An aspartate sits on a helix of the target, a bacterial plasmid stabilization protein, with its negative charge right beside a patch of hydrophobic side chains. The site also includes a loop and a helix bearing arginines, and the binder is an antibody Fv. All structures and outcomes here are computed, not measured.

Target sequence: MSPRQIDVHPEAVAEARAAAQWYRERSALATDAFLAELDRAVERITENPEMYPRYVRGTRRYLLQRFPFYLVYREVSGKLEVVAIAHGRRKPGYWKRRIA

Starting design: VH: EVQLVESGGGVVQPGGSLRLSCAASGFTVGSYSMHWVRQAPGKGLEWVSVILNGSSNSYYADSVKGRFSISRDDSKNSLYLQMNSLRTEDTALYYCAKSLHGRYFLYLDGGFGMDVWGQGTTVTVSS VL: QSVLTQPPSASGTPGQRVTISCSGSSSNIGGNDVNWYQQLPGTAPKLLIYSNNKRPSGVPDRFSGSKSGTSASLAISGLQSEDEADYYCAALDGNFVLVFGGGTKLTVL

In silico complex, binder last:
């Protein structure tokens, strides 16, 4: 079977990049660990996309273990999409316009 | 044993189209970010495009945006560059290259070195 | 004009240390890691340094990289005649594009 495809919304890519830059200013080890957990999250989502809790508007979310971020993702036309890489302090659902 | 071989270069008139291919062996093309980089005769390296591992996410240099399209076919273990509306300044040796790491978000940290390169295929755009 | 600025040439004699600079901005080197490539005449580029200062397997430790602010530097100690090549820095720039420096032709005298 072909691996499942996953796309990351451009604004979610920007969120991940901003967070990575914030960590880089403080610790290279934390930056590497943050990016590794994001990559692990994408891997786990693509392996079992239905395993993680449902969220709003047909999405699901995956919480990182060691960082205060979660991935909001959905499936559209057989393809997975990460809609947001959100800091836990952000207002829930701030990303809703990315899927409208 | 890891190898990339480009093909599909040639001579084409301005405004024409050409499709480049890059055949990979020794690794799975879908597991890495894959790049096109070009070098005009006697000039430096110019990055053209990337397609990220495990996704259809792609990015382009401003000089080619809207004219070029990067893609891959996992069943053929191959990378492609569709070049439309070609201009004389697109004349170059075109390389395909593989990222060092197969991680999606590590690209965002700029840790993606391109560790395997092909030998290139020549594109000449002239009347 | 390249987004990343390198001197167009550099030179040294065997055994010397040579430094090649790469100057950028906050939108590229200031926020992203720098990679370096060596290109021998008539060949494809070879990855020399990644993540600012890391060497791939097979690259000797006389090649070293560093980054400070919006600038990066490649140092070659114990210069050898086979080091004569073109050297390019590269980094991500804004909007997730990769940019190269204009290249530095290193001559070993």

Numbering is sequential along each chain. Binder residues carry VH or VL, and all others belong to the target. At the start, CDR-H2 lies along the loop at Ile6 to Val8, CDR-H3 covers Asp39 and the hydrophobic patch, and the VL loops reach Val13, Arg17 and Arg24.

Does VH D109L improve or worsen binding to the target?

Prediction: It improves it greatly. In CDR-H3, the aspartate forms a salt bridge with Arg24 and touches Leu35, but lies close to the like-charged Asp32. Leucine rests against Ala20 and Gln21 instead. Relief from repulsion, along with the new packing, probably outweighs the lost salt bridge. The substitution is carried forward.

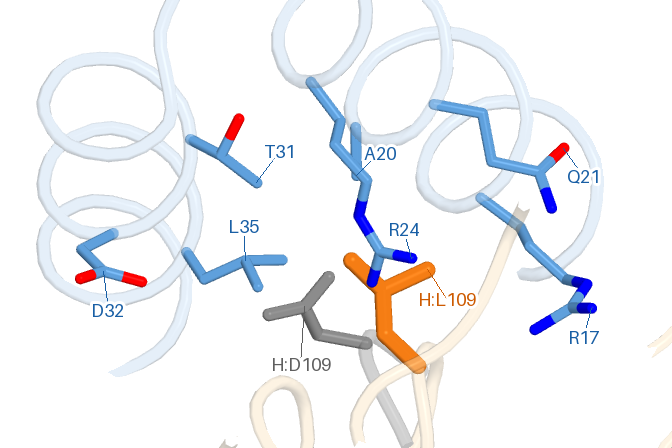
VH D109L is shown with the old side chain gray, the new one orange, and target residues including Ala20, Gln21, Arg24 and Asp32 blue. The close-ups each come from a single predicted structure, whose polar contacts are dashed; the text counts only contacts that most of the models share.

Is complex formation favoured or disfavoured by VH Y104E + VL D33E?

Prediction: Strongly disfavoured. VH Tyr104 lies against Val8 and hydrogen-bonds through its backbone to Asp39, while VL Asp33 pairs with Arg24. The candidate cannot be placed reliably on the target. A glutamate near Asp39 may be repelled, though neither substitution is tested alone.

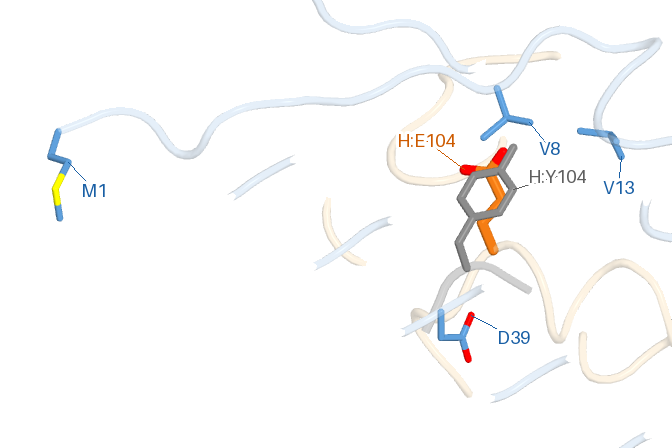
VH Y104E is shown with Val8, Val13 and Asp39.

Does VH R103S + VL G31S make this a better binder?

Prediction: No, a worse one. VH Arg103 trades its packing and salt bridge with Asp39 for a serine hydrogen bond, while VL position 31 only grazes Gln21 either way. Losing the charge pair is the likelier cause.

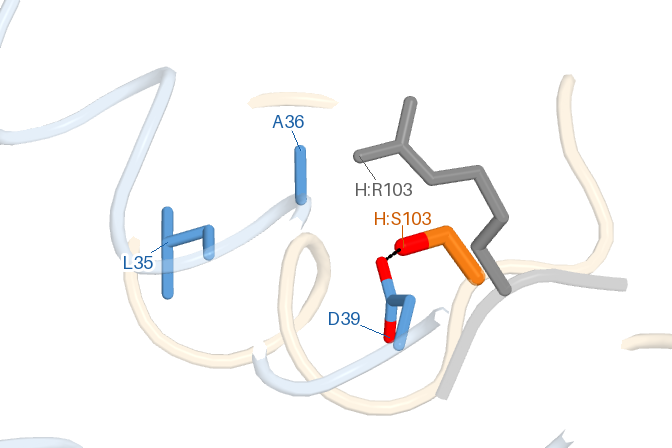
VH R103S is shown with Leu35, Ala36 and Asp39.

Can you tell whether VH N53A + VL G31S improves or worsens binding?

Prediction: It improves it. This time VL Ser31, in CDR-L1, makes a backbone hydrogen bond to Arg24. VH position 53 has no lasting target contact before or after, but nearby VH Ser56 and VH Asn57 gain contacts with Asp7, perhaps because CDR-H2 settles differently. Either substitution could be responsible, and both are kept.

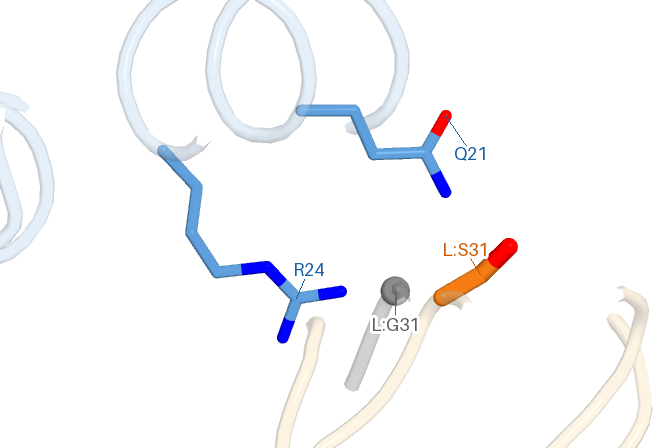
VL G31S is shown with Gln21 and Arg24.

Does VH F105R favour or disfavour the complex?

Prediction: It strongly disfavours it. VH Phe105 nestles among Val8, Ala16, Leu38, Asp39, Val42 and Ile85, with its backbone bonded to Asp39. With arginine, no dependable binding arrangement emerges. Burying a charge in this mostly nonpolar pocket is probably too costly, even with an aspartate nearby.

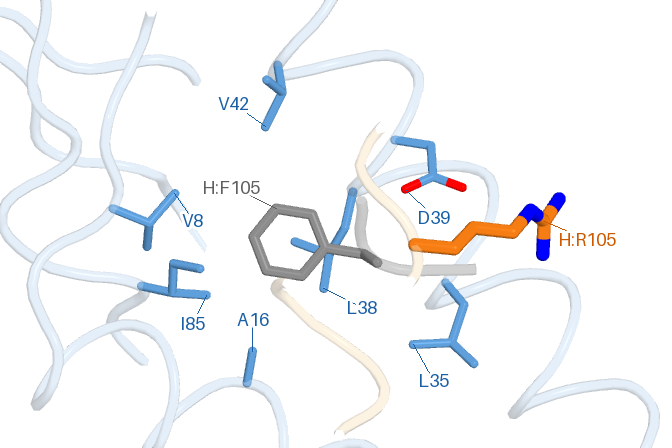
VH F105R is shown with Val8, Ala16, Leu38, Asp39, Val42 and Ile85.

Is the binder better with VH L108F + VL F96R?

Prediction: No, it is far worse. VH Leu108 contacts Ala16 and Arg17, whereas its replacement leans on Val13. VL Phe96 covers Val13, but arginine there finds no stable partner. CDR-H2 also loses hydrogen bonds to Ile6 and Asp7, suggesting that the disturbance spreads across the interface.

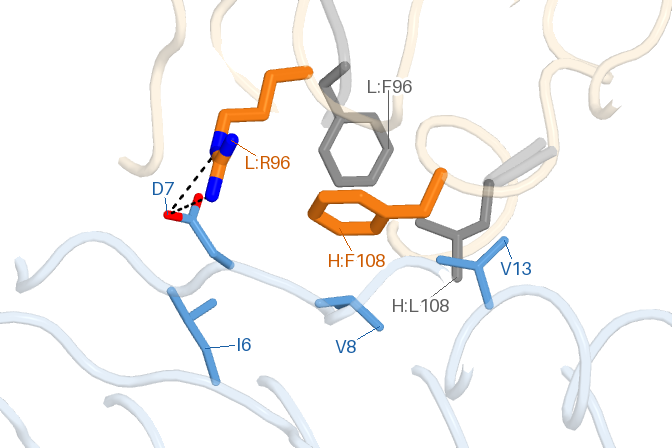
VH L108F + VL F96R is shown with Ile6, Asp7, Val8 and Val13, the old binder overlaid on the new pose.

Does VH Y59Q strengthen or weaken binding?

Prediction: It weakens it greatly. This CDR-H2 tyrosine only brushes Val13, yet with glutamine the binder shifts. VH Gly54 and VH Ser56 lose their hydrogen bonds to Ile6 and Asp7, and new contacts elsewhere do not appear to compensate. The ring may help hold the binding loops in position.

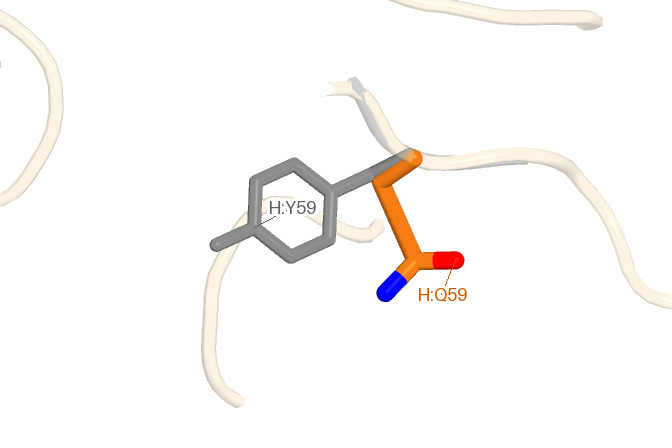
VH Y59Q is shown with the old binder overlaid on the new pose.

Is complex formation favoured or disfavoured by VL G94D?

Prediction: Favoured. The CDR-L3 glycine hardly reaches Arg17, whereas the aspartate hydrogen-bonds to it through its backbone. VH Leu108 gives up its own bond to Arg17, and VH Leu109 trades Arg24 for Ala16. A negative charge plausibly suits the neighbourhood of Arg17. The substitution joins the best design so far.

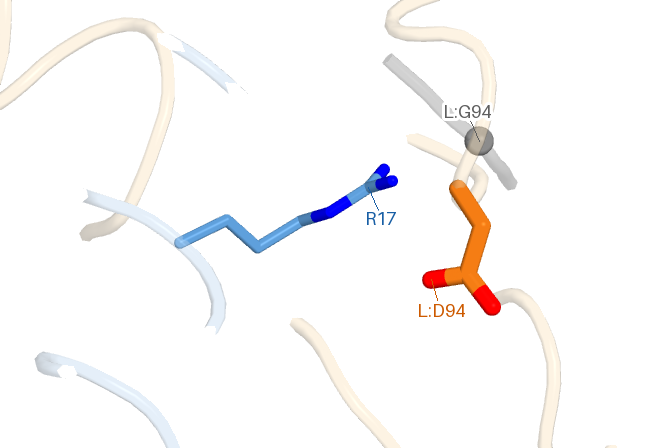
VL G94D is shown with Arg17.

Does VH Y104G + VH F105W make a better binder?

Prediction: No, a much worse one. Glycine loses the tyrosine's hold on Val8. Tryptophan still meets Val8, Leu38, Val42 and Ile85, but neither position keeps its backbone bond to Asp39. Added flexibility, a bulkier ring or both may unseat CDR-H3.

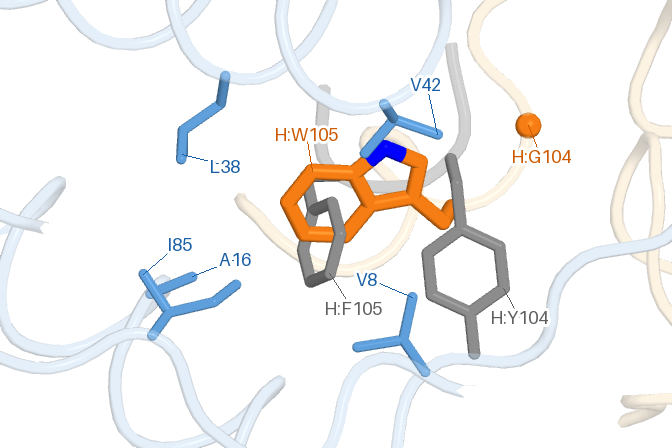
VH Y104G + VH F105W is shown with Val8, Ala16, Leu38, Val42 and Ile85, the old binder overlaid on the new pose.

Can you tell whether VH L106K + VL D33Y improves or worsens binding?

Prediction: It improves it. Lysine keeps the leucine's backbone bond to Asp39 and adds packing against Ala36, and its charge may suit this acidic helix. In CDR-L1, tyrosine lies against Arg24, where the aspartate by now has no persistent contact. Both are carried forward, their separate contributions unknown.

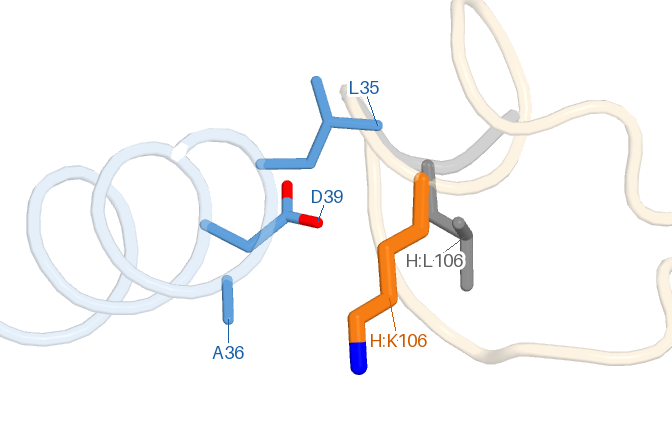
VH L106K is shown with Leu35, Ala36 and Asp39.

Is the complex favoured or disfavoured by VH S55Q + VH Y104L?

Prediction: Disfavoured. Leucine preserves the tyrosine's contacts. Glutamine hydrogen-bonds to the backbone of Ile6 and Val8, on a loop that serine merely skims, but VH Asn57 loses Asp7 and Val8. The glutamine may be displacing a useful neighbour, although the contacts do not settle the cause.

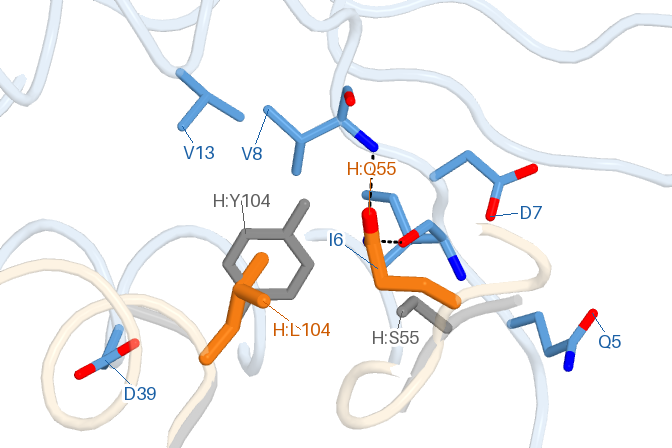
VH S55Q + VH Y104L is shown with Ile6, Asp7, Val8 and Asp39.

Does VL N32D make this a better binder?

Prediction: No, it is about the same. The CDR-L1 asparagine has no regular partner in the best design so far, and aspartate only grazes Arg24, probably too lightly for the opposite charges to matter. Asparagine stays.

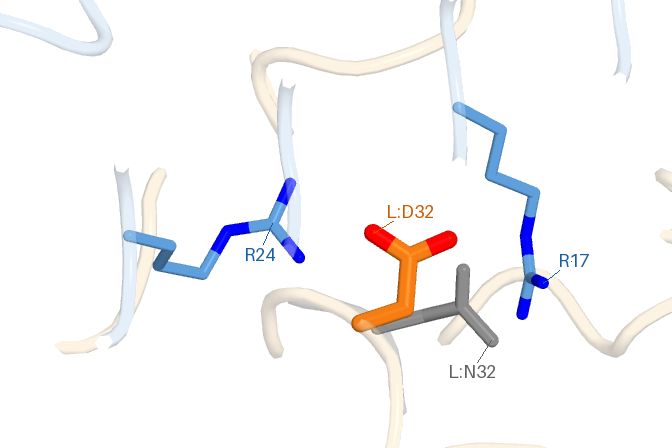
VL N32D is shown with Arg17 and Arg24.

Does VH S56T improve or worsen binding?

Prediction: Neither; it looks neutral. Threonine retains the hydroxyl group and bonds to Asp7 through backbone and side chain, as serine does. Extra packing of VH Ser55 against Asp7 brings no evident benefit, and the substitution is not kept.

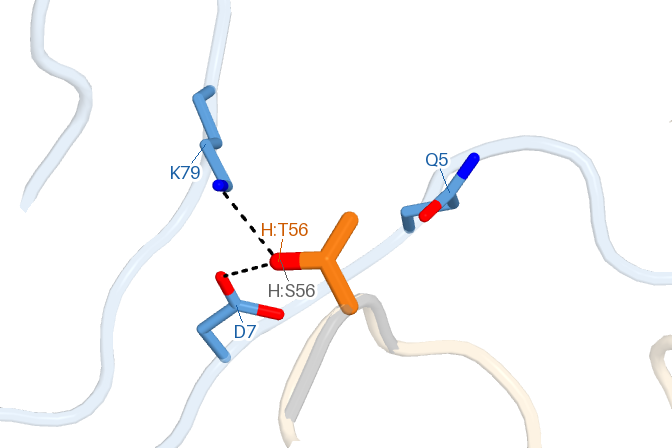
VH S56T is shown with Gln5, Asp7 and Lys79.

Is complex formation favoured or disfavoured by VH S33A?

Prediction: Disfavoured. Neither residue at this CDR-H1 position consistently touches the target, and VH Leu109 even gains a backbone bond to Arg24. The contacts do not explain the result.

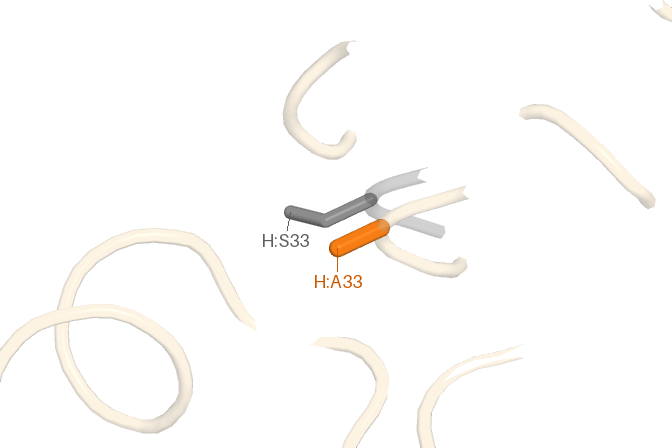
VH S33A is shown, with no target residue near enough to draw.

Is the binder better with VH F105M + VH L109Y?

Prediction: No, it is far worse. Methionine keeps Leu38 and Asp39 but loses Val8, Ala16, Val42 and Ile85. Tyrosine gives up Ala16 and reaches Ala20 and Arg24, while VL Tyr33 loses Arg24 and VH Lys106 loses Ala36. An underfilled pocket is a plausible cause, though crowding by the tyrosine may contribute.

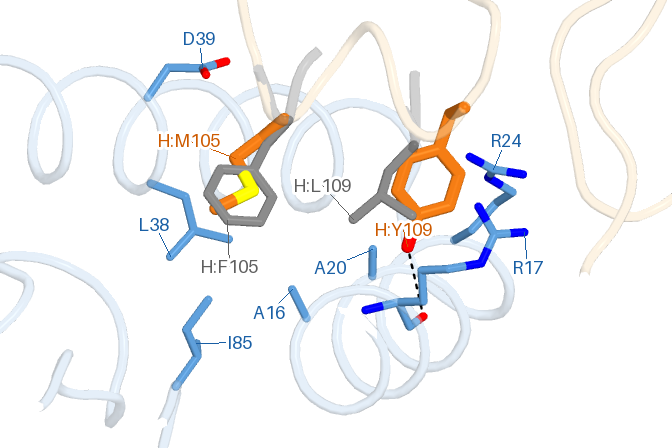
VH F105M + VH L109Y is shown with Ala16, Arg17, Arg24, Leu38, Asp39 and Ile85.

Does VH G54M + VH F105Y strengthen or weaken binding?

Prediction: It weakens it greatly. Beforehand, VH Gly54 pairs backbone to backbone with Ile6 and VH Phe105 fills the pocket; afterwards, no trustworthy placement is found. Methionine may strain CDR-H2, or the tyrosine's hydroxyl may be buried without a partner.

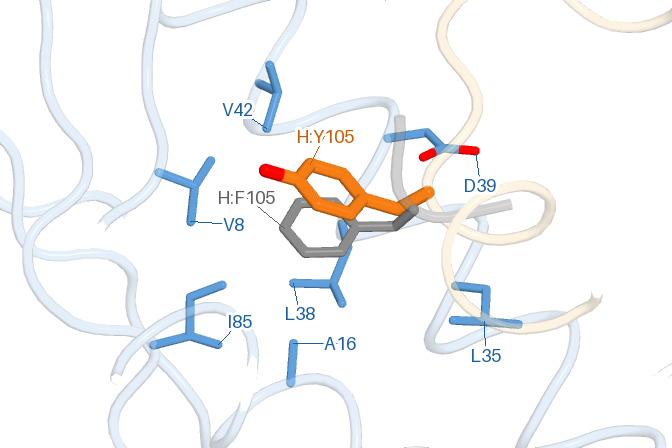
VH F105Y is shown with Val8, Ala16, Leu38, Val42 and Ile85.

The best design overall carries VH N53A + VH L106K + VH D109L + VL G31S + VL D33Y + VL G94D. It is predicted to bind far better than the starting design, and its interface is modelled with confidence.

Final design: VH: EVQLVESGGGVVQPGGSLRLSCAASGFTVGSYSMHWVRQAPGKGLEWVSVILAGSSNSYYADSVKGRFSISRDDSKNSLYLQMNSLRTEDTALYYCAKSLHGRYFKYLLGGFGMDVWGQGTTVTVSS VL: QSVLTQPPSASGTPGQRVTISCSGSSSNIGSNYVNWYQQLPGTAPKLLIYSNNKRPSGVPDRFSGSKSGTSASLAISGLQSEDEADYYCAALDDNFVLVFGGGTKLTVL

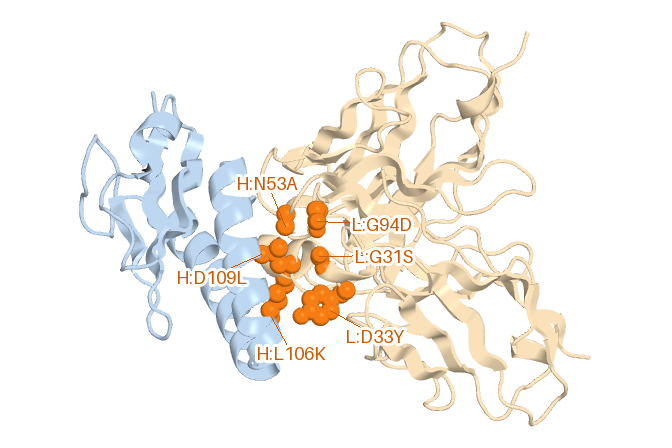
The final complex is shown with the target pale blue, the binder pale orange, and side chains that differ from the start as orange spheres.

The predictions favour a binder built around VH Phe105 in the hydrophobic pocket. Every candidate replacing it fares far worse, although only arginine is tested alone. Beside it, Asp39 takes backbone hydrogen bonds from VH positions 104 to 106, and the favoured design has tyrosine at VH 104 and positive side chains at VH 103 and VH 106. At VH 109, leucine is much preferred to aspartate.

Along the target's loop, the predictions favour keeping the hydrogen bonds of VH Gly54, VH Asn57 and a small hydroxyl residue at VH 56. On the arginine-bearing helix, VL Asp94 ends up in a salt bridge with Arg17, VL Phe96 covers Val13 and Arg17, and VL Ser31 and VL Tyr33 meet Arg24. The results argue against putting charge in the pocket, placing acidic side chains near Asp32 or Asp39, or assuming that VH Tyr59 and VH Ser33 are dispensable because they make little or no contact.